User: The target is the Sigma 54 modulation protein/ribosomal protein S30EA from Micromonosporaceae.

Target sequence: MSAVANPATVEDCLRVGAGFTQGDRNWIAEQFATLDARLAAFHADTTELEVSVKDRAARGQKVTLECWIAGRQKVVTTSLEDDLHAALNDVRDDLRRKLNDAKTKQEPRHNRHLRDNSLPEETELPEALQD

Starting minibinder: SVYAYRRYVAEGATVVEITYPPEFVRQMLRQTPEDEERIFAMARRKLEKEGLPLRIVLVHRLEAPLSPEEAERLRRLKEEGARRAGVEVTVIIQ

Modelled complex:
Amino acid sequence: MSAVANPATVEDCLRVGAGFTQGDRNWIAEQFATLDARLAAFHADTTELEVSVKDRAARGQKVTLECWIAGRQKVVTTSLEDDLHAALNDVRDDLRRKLNDAKTKQEPRHNRHLRDNSLPEETELPEALQD
Amino acid sequence: SVYAYRRYVAEGATVVEITYPPEFVRQMLRQTPEDEERIFAMARRKLEKEGLPLRIVLVHRLEAPLSPEEAERLRRLKEEGARRAGVEVTVIIQ
Repeated sequence: MSAVANPATVEDCLRVGAGFTQGDRNWIAEQFATLDARLAAFHADTTELEVSVKDRAARGQKVTLECWIAGRQKVVTTSLEDDLHAALNDVRDDLRRKLNDAKTKQEPRHNRHLRDNSLPEETELPEALQD
Repeated sequence: SVYAYRRYVAEGATVVEITYPPEFVRQMLRQTPEDEERIFAMARRKLEKEGLPLRIVLVHRLEAPLSPEEAERLRRLKEEGARRAGVEVTVIIQ
């Protein structure tokens, strides 16, 4: 078991982006807290989460959660659920799955999102180097 | 995958020492300057919050050797990202 001094947590690493306000941060951080187990392998100084929403509470609402860890390809998850809490649960759970490589096998991944977050044509991106 | 991470202040700089497993080193060579810029911008915000020196000495300890060309590419990538983020950096690859 690796003990990381100052492990990453949602409380320390979450930023709210477009569509959310600072008043939203704490309750979103609590809703995301189950990510802590997967973030603990990384250091808080090198880890950031950013959550944003387009068209909040309107048709076309899209929640995005980005995870940046130094040395790793960024991870982006999205959800089109109409209910905001359900959308936040979706992106949290998707990120947890993508971080759930607790067996230490880290493979290069190009940036793939749900269809609703894709560009019209995606080429294989220069893969971000990861730990 | 095992990270070792140390941070301390020396000679007016924040020193960050990070050890990466071999499989992640090659992934690092594929990051873009924008990816690195985002990482250094994050680092800058955290150092500002803590009142620590914003000049960074970044020591990457690698568990597998890189060719000299690969090491230079990695160093240039991180220097360009730091430059874009407005962060003065010295990159040491060991």

Expert: Everything said here about structures and binding comes from computational prediction, not measurement.

User: Report the expected binding outcome of Y5L/R30N/Q31N in the binder, relative to the starting design.

Expert: Likely impaired, so the starting design remains the running best. Y5, on the binder's first strand, rests against target H43, D45 and T46 and hydrogen-bonds to D45, which leucine's side chain cannot do. Binder Q31 hydrogen-bonds to the backbone of target R72, while R30 has no stable partner. The new design has no reliable pose, and the three changes cannot be judged separately.

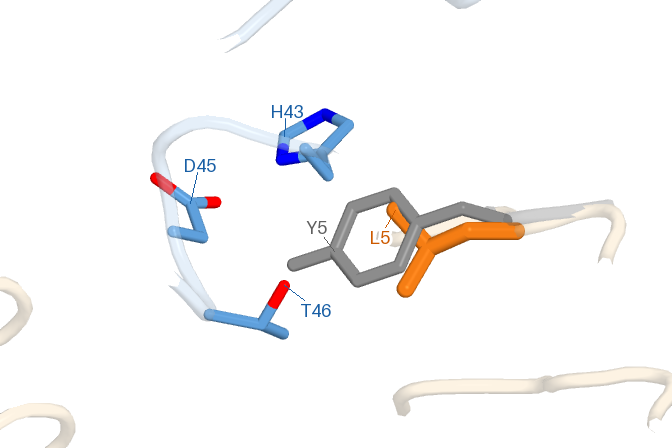
Y5L laid onto the earlier pose near target H43, D45 and T46, with the old side chain gray, the new one orange and target residues blue. Here and below, any dashes link polar atoms that lie close in one sampled model; the description keeps to bonds found in a majority of the models.

User: E23S/R26N/Q27L: keep or toss, binding-wise?

Expert: Toss; predicted binding worsens. All three sit in the binder's first helix, where E23 only grazes target T104 and Q106 and the other two make no lasting contact. The model cannot place the new design with confidence, and such sparse contacts do not explain why.

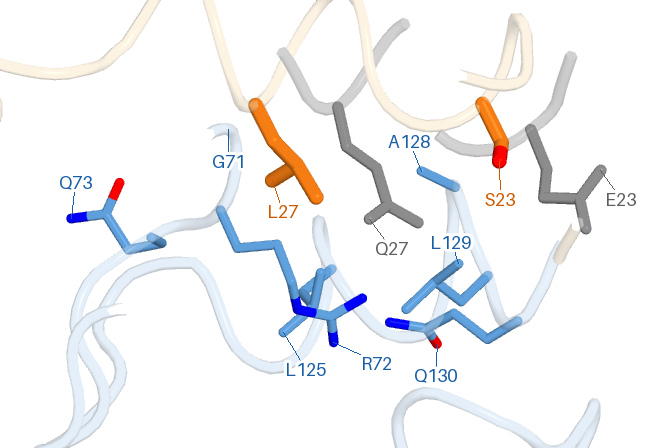
Q27L and E23S, with target residues including G71, R72 and Q73.

User: Does V2A/A10I/R30Q weaken or strengthen the binder's grip on the target?

Expert: It strengthens the predicted grip greatly, and this design becomes the running best. Binder positions 2, in the opening loop, and 10, in the first strand, have no stable target contact before or after. Q30, in the first helix, just brushes target Q73. The pose shifts, and binder R38 loses its salt bridge to target E66. These contacts do not account for the gain, and no single change can take the credit.

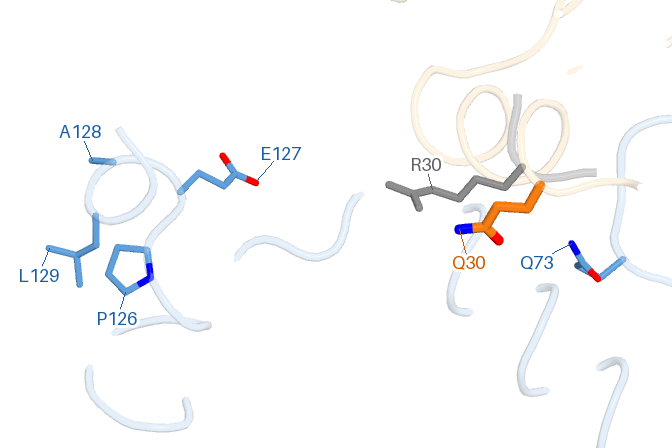
R30Q, with target Q73 and P126 through L129.

User: How does Y5E look for binding?

Expert: Poor; predicted binding deteriorates sharply, with no dependable pose. The change removes the ring lying against target H43, D45 and T46, along with the hydroxyl that can donate a hydrogen bond to D45. It also brings a negative charge toward that aspartate, so lost packing and repulsion may both contribute.

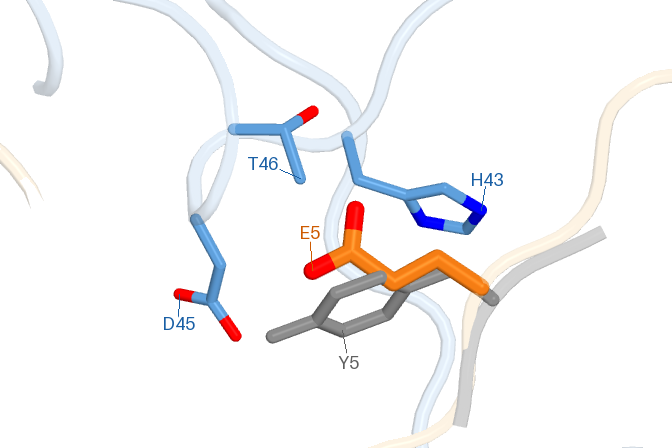
Y5E laid onto the earlier pose, beside target H43, D45 and T46.

User: Report the expected outcome of R7Q/R38Y/M42I relative to the running best.

Expert: Likely severely impaired. R7, on the binder's first strand, forms a salt bridge with target D45. In the binder's second helix, R38 pairs with target E48 and E50 and leans on W68, while M42 covers target T46, T47 and E48. No trustworthy pose emerges. Removing two positive charges from an acidic surface is a plausible cause, though the shorter, branched isoleucine could also matter.

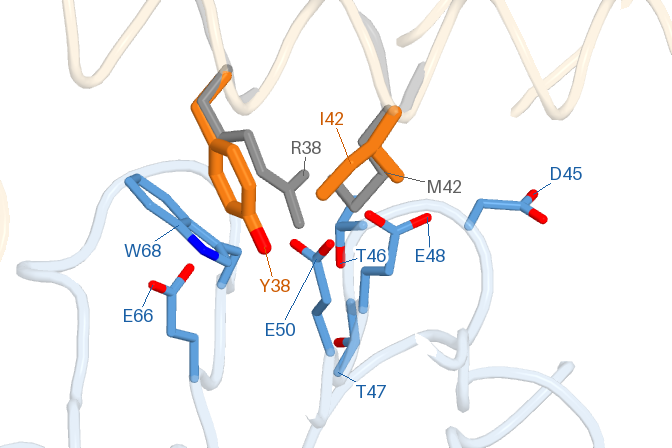
R38Y and M42I laid onto the earlier pose, with target D45 through E48, E50, E66 and W68.

User: L62F: keep or toss?

Expert: Keep; predicted binding improves, making this the running best. Position 62, in the binder's third strand, has no stable target contact with either side chain. The pose shifts, however, and binder A2 now nestles against target A41 and F42, with a backbone-to-backbone hydrogen bond to A41. The larger ring may act indirectly, by adjusting the binder's own packing.

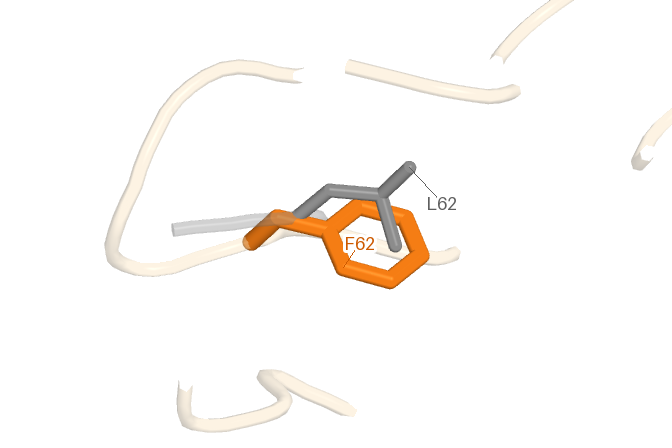
L62F, with no target residue near enough to be drawn.

User: Does S1G weaken or strengthen the grip?

Expert: It weakens it, in the predictions. S1, at the tip of the binder's opening loop, only skims target A41, and glycine makes no lasting contact. The pose moves, and neighboring A2 loses its hydrogen bond and its packing with target A41 and F42. Glycine's flexibility may loosen this end of the chain.

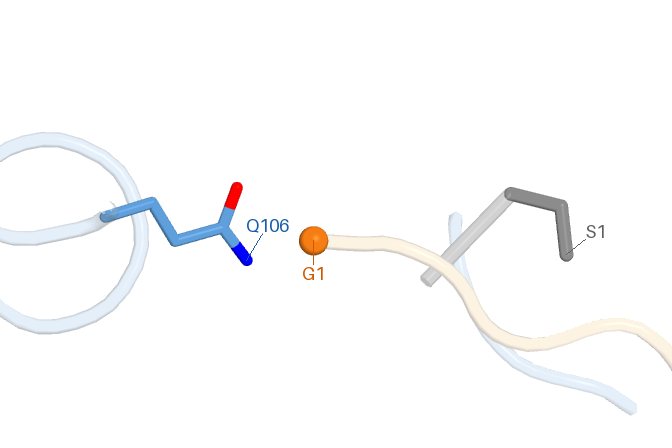
S1G with the old binder laid onto the new pose, and target Q106.

User: How does Q31T look?

Expert: Poor; modelled binding falls steeply. Q31, in the loop between the binder's first two helices, hydrogen-bonds to the backbone of target R72. Threonine merely rests against R72, probably being too short to keep that bond. In the shifted pose, binder Q27 gains a hydrogen bond to R72 and binder I39 meets target I69, but binder A2 and Y3 lose their bonds to the backbone of target A41 and H43.

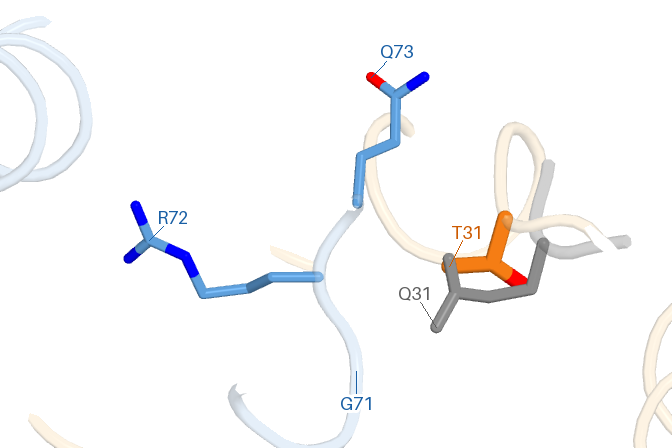
Q31T, beside target G71, R72 and Q73.

User: Report the expected outcome of M42S.

Expert: Likely much impaired relative to the running best. Methionine's long, nonpolar side chain stretches from the binder's second helix across target T46, T47 and E48. Small, polar serine would probably leave that patch uncovered, and the model finds no convincing pose.

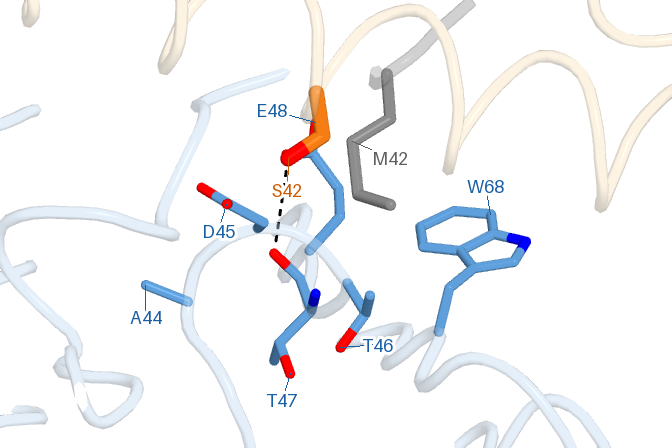
M42S, with target A44 through E48 and W68.

User: D35I: keep or toss?

Expert: Toss; predicted binding worsens greatly. Position 35, in the binder's second helix, lies against target W68 as either residue. With isoleucine the pose shifts, binder I39 comes off W68, and binder A2 loses its bond to target A41 and its contact with F42. A hydrophobic partner might seem to suit tryptophan, but the branched side chain may fit badly here or unsettle the helix.

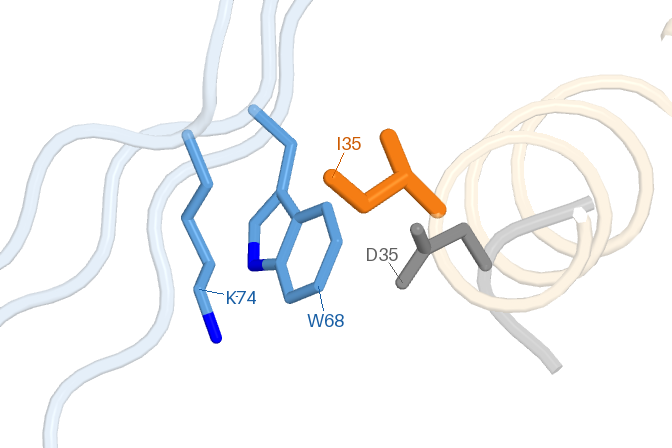
D35I, near target W68 and K74.

User: Does R7I weaken or strengthen the grip?

Expert: It is predicted to weaken it greatly, leaving no reliable pose. Isoleucine cannot replace the salt bridge from binder R7 to target D45. Here the arginine is removed alone, which suggests that this charge pair is an important anchor and fits the earlier result for the design containing R7Q.

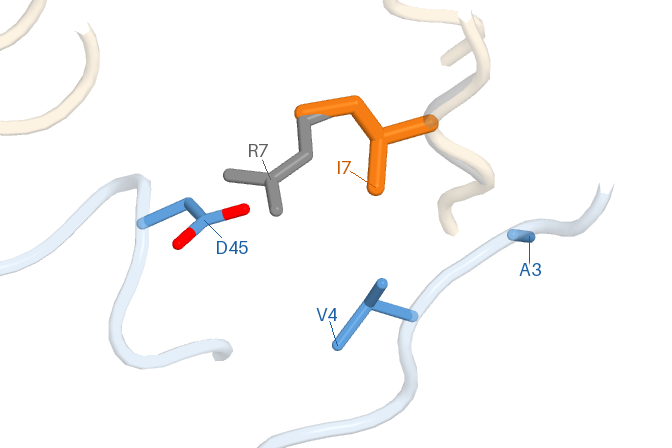
R7I laid onto the earlier pose, with target A3, V4 and D45.

User: How does E50L look?

Expert: Poor; computed binding deteriorates. E50, in the binder's second helix, sits near the like charge of target D45, so removing it might be expected to help. Yet leucine finds no stable contact, the pose shifts, and binder A2 and Y3 lose their bonds to the target backbone. The local contacts do not explain this; the glutamate may help organize the binder itself.

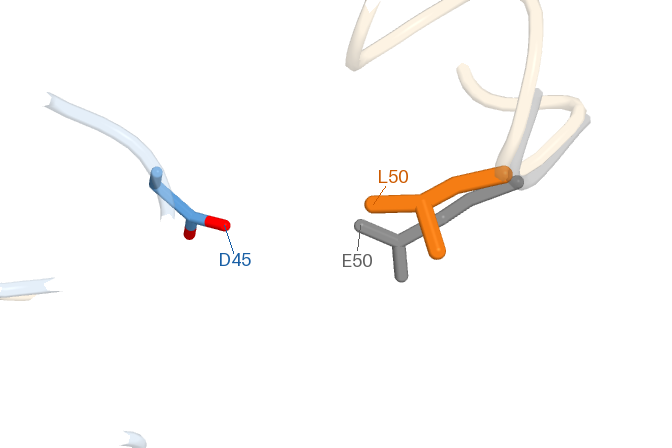
E50L, near target D45.

User: Report the expected outcome of Q27L alone.

Expert: Likely strongly impaired. In the running best, Q27 of the binder's first helix lies against target R72 and hydrogen-bonds to the backbone of Q73. Leucine keeps the packing but has no amide for the bond, which probably contributes to the drop. The shifted pose brings binder Q30 into a hydrogen bond with Q73 and binder Y3 onto target I69, but A2 and Y3 again lose their bonds to the target backbone.

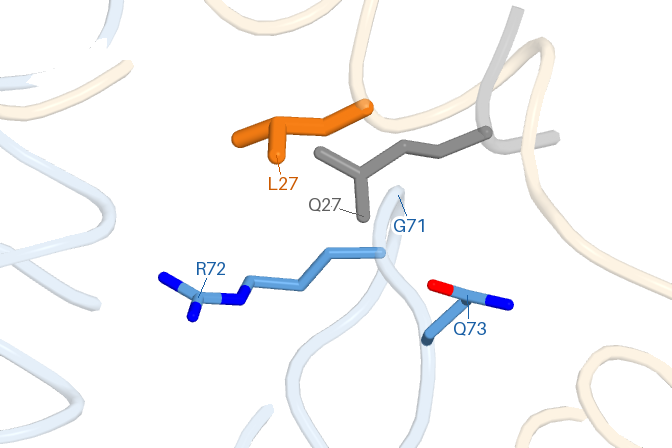
Q27L, beside target G71, R72 and Q73.

User: H60I: keep or toss?

Expert: Keep; binding is predicted to improve, and this is the new running best. Neither residue at this position in the binder's third strand makes lasting target contact. As the pose adjusts, binder Y3 settles against target T46, and binder Y20 hydrogen-bonds to the backbone of target A70. Isoleucine favors strands and may steady the scaffold that presents these tyrosines.

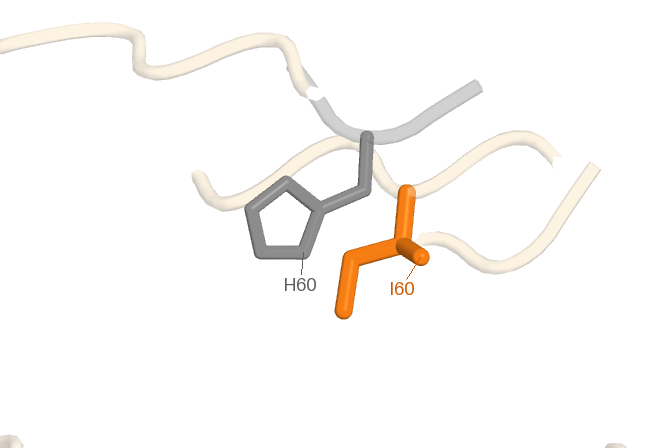
H60I, with no target residue close enough to be shown.

User: Does A2L weaken or strengthen the grip?

Expert: Neither; the predicted grip is essentially unchanged, so A2 stays. Despite a shift in pose, leucine makes the same backbone hydrogen bond with target A41 and the same contacts with A41 and F42. The backbone at this binder position seems to matter more than extra side-chain bulk.

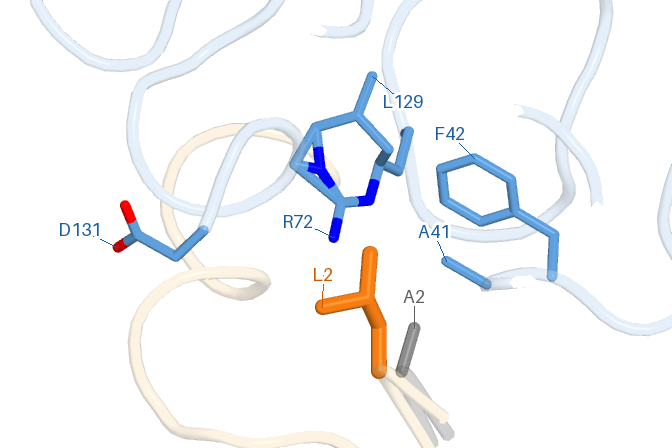
A2L, with target residues including A41, F42 and R72.

User: How does M42R look?

Expert: Poor; expected binding deteriorates drastically, and no credible pose remains. Arginine is long and might seem a match for target E48, but it puts a charge where binder M42 packs across target T46, T47 and E48. Together with serine's result, this suggests the site prefers a flexible, nonpolar side chain of methionine's size.

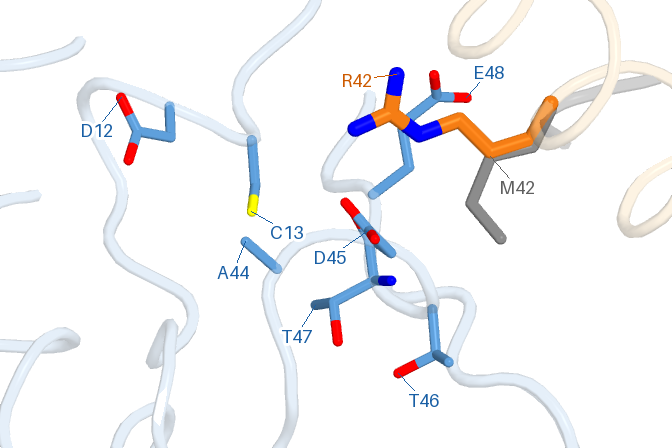
M42R laid onto the earlier pose, with target D12, C13 and A44 through E48.

User: Which design is best overall?

Expert: The one carrying V2A/A10I/R30Q/L62F/H60I. It has a confidently modelled interface and far better predicted binding than the start.

Final sequence: SAYAYRRYVIEGATVVEITYPPEFVRQMLQQTPEDEERIFAMARRKLEKEGLPLRIVLVIRFEAPLSPEEAERLRRLKEEGARRAGVEVTVIIQ

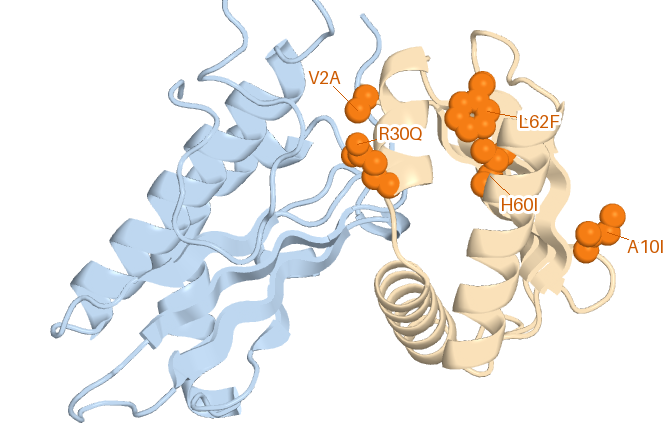
The whole final complex, with the target pale blue, the binder pale orange and side chains differing from the start as orange spheres.

User: What does this target want from a binder?

Expert: Around target D45, the predictions favor a positive partner at binder position 7 and a hydrogen-bonding aromatic at position 5. Across target T46 to E48, they favor methionine at binder position 42. Binder R38 and R45 pair with the target's glutamates, and binder D35, R38 and I39 cover target W68, with D35 also bridging to target K74 in the final design. Of these helix residues, only D35 and M42 are tested alone.

At the edges, the predictions favor glutamines at binder positions 27 and 31 to reach the backbone of target Q73 and R72, and an opening loop whose A2 and Y3 bond to the backbone of target A41 and H43. Away from the interface, hydrophobic I60 and F62 in the binder's third strand appear to help indirectly.

The predictions argue against glycine at binder position 1, a negative charge at 5, and serine or arginine at 42. They also disfavor trading binder R7, Q27, D35 or E50 for the hydrophobic residues tried, even where that removes an apparent charge clash.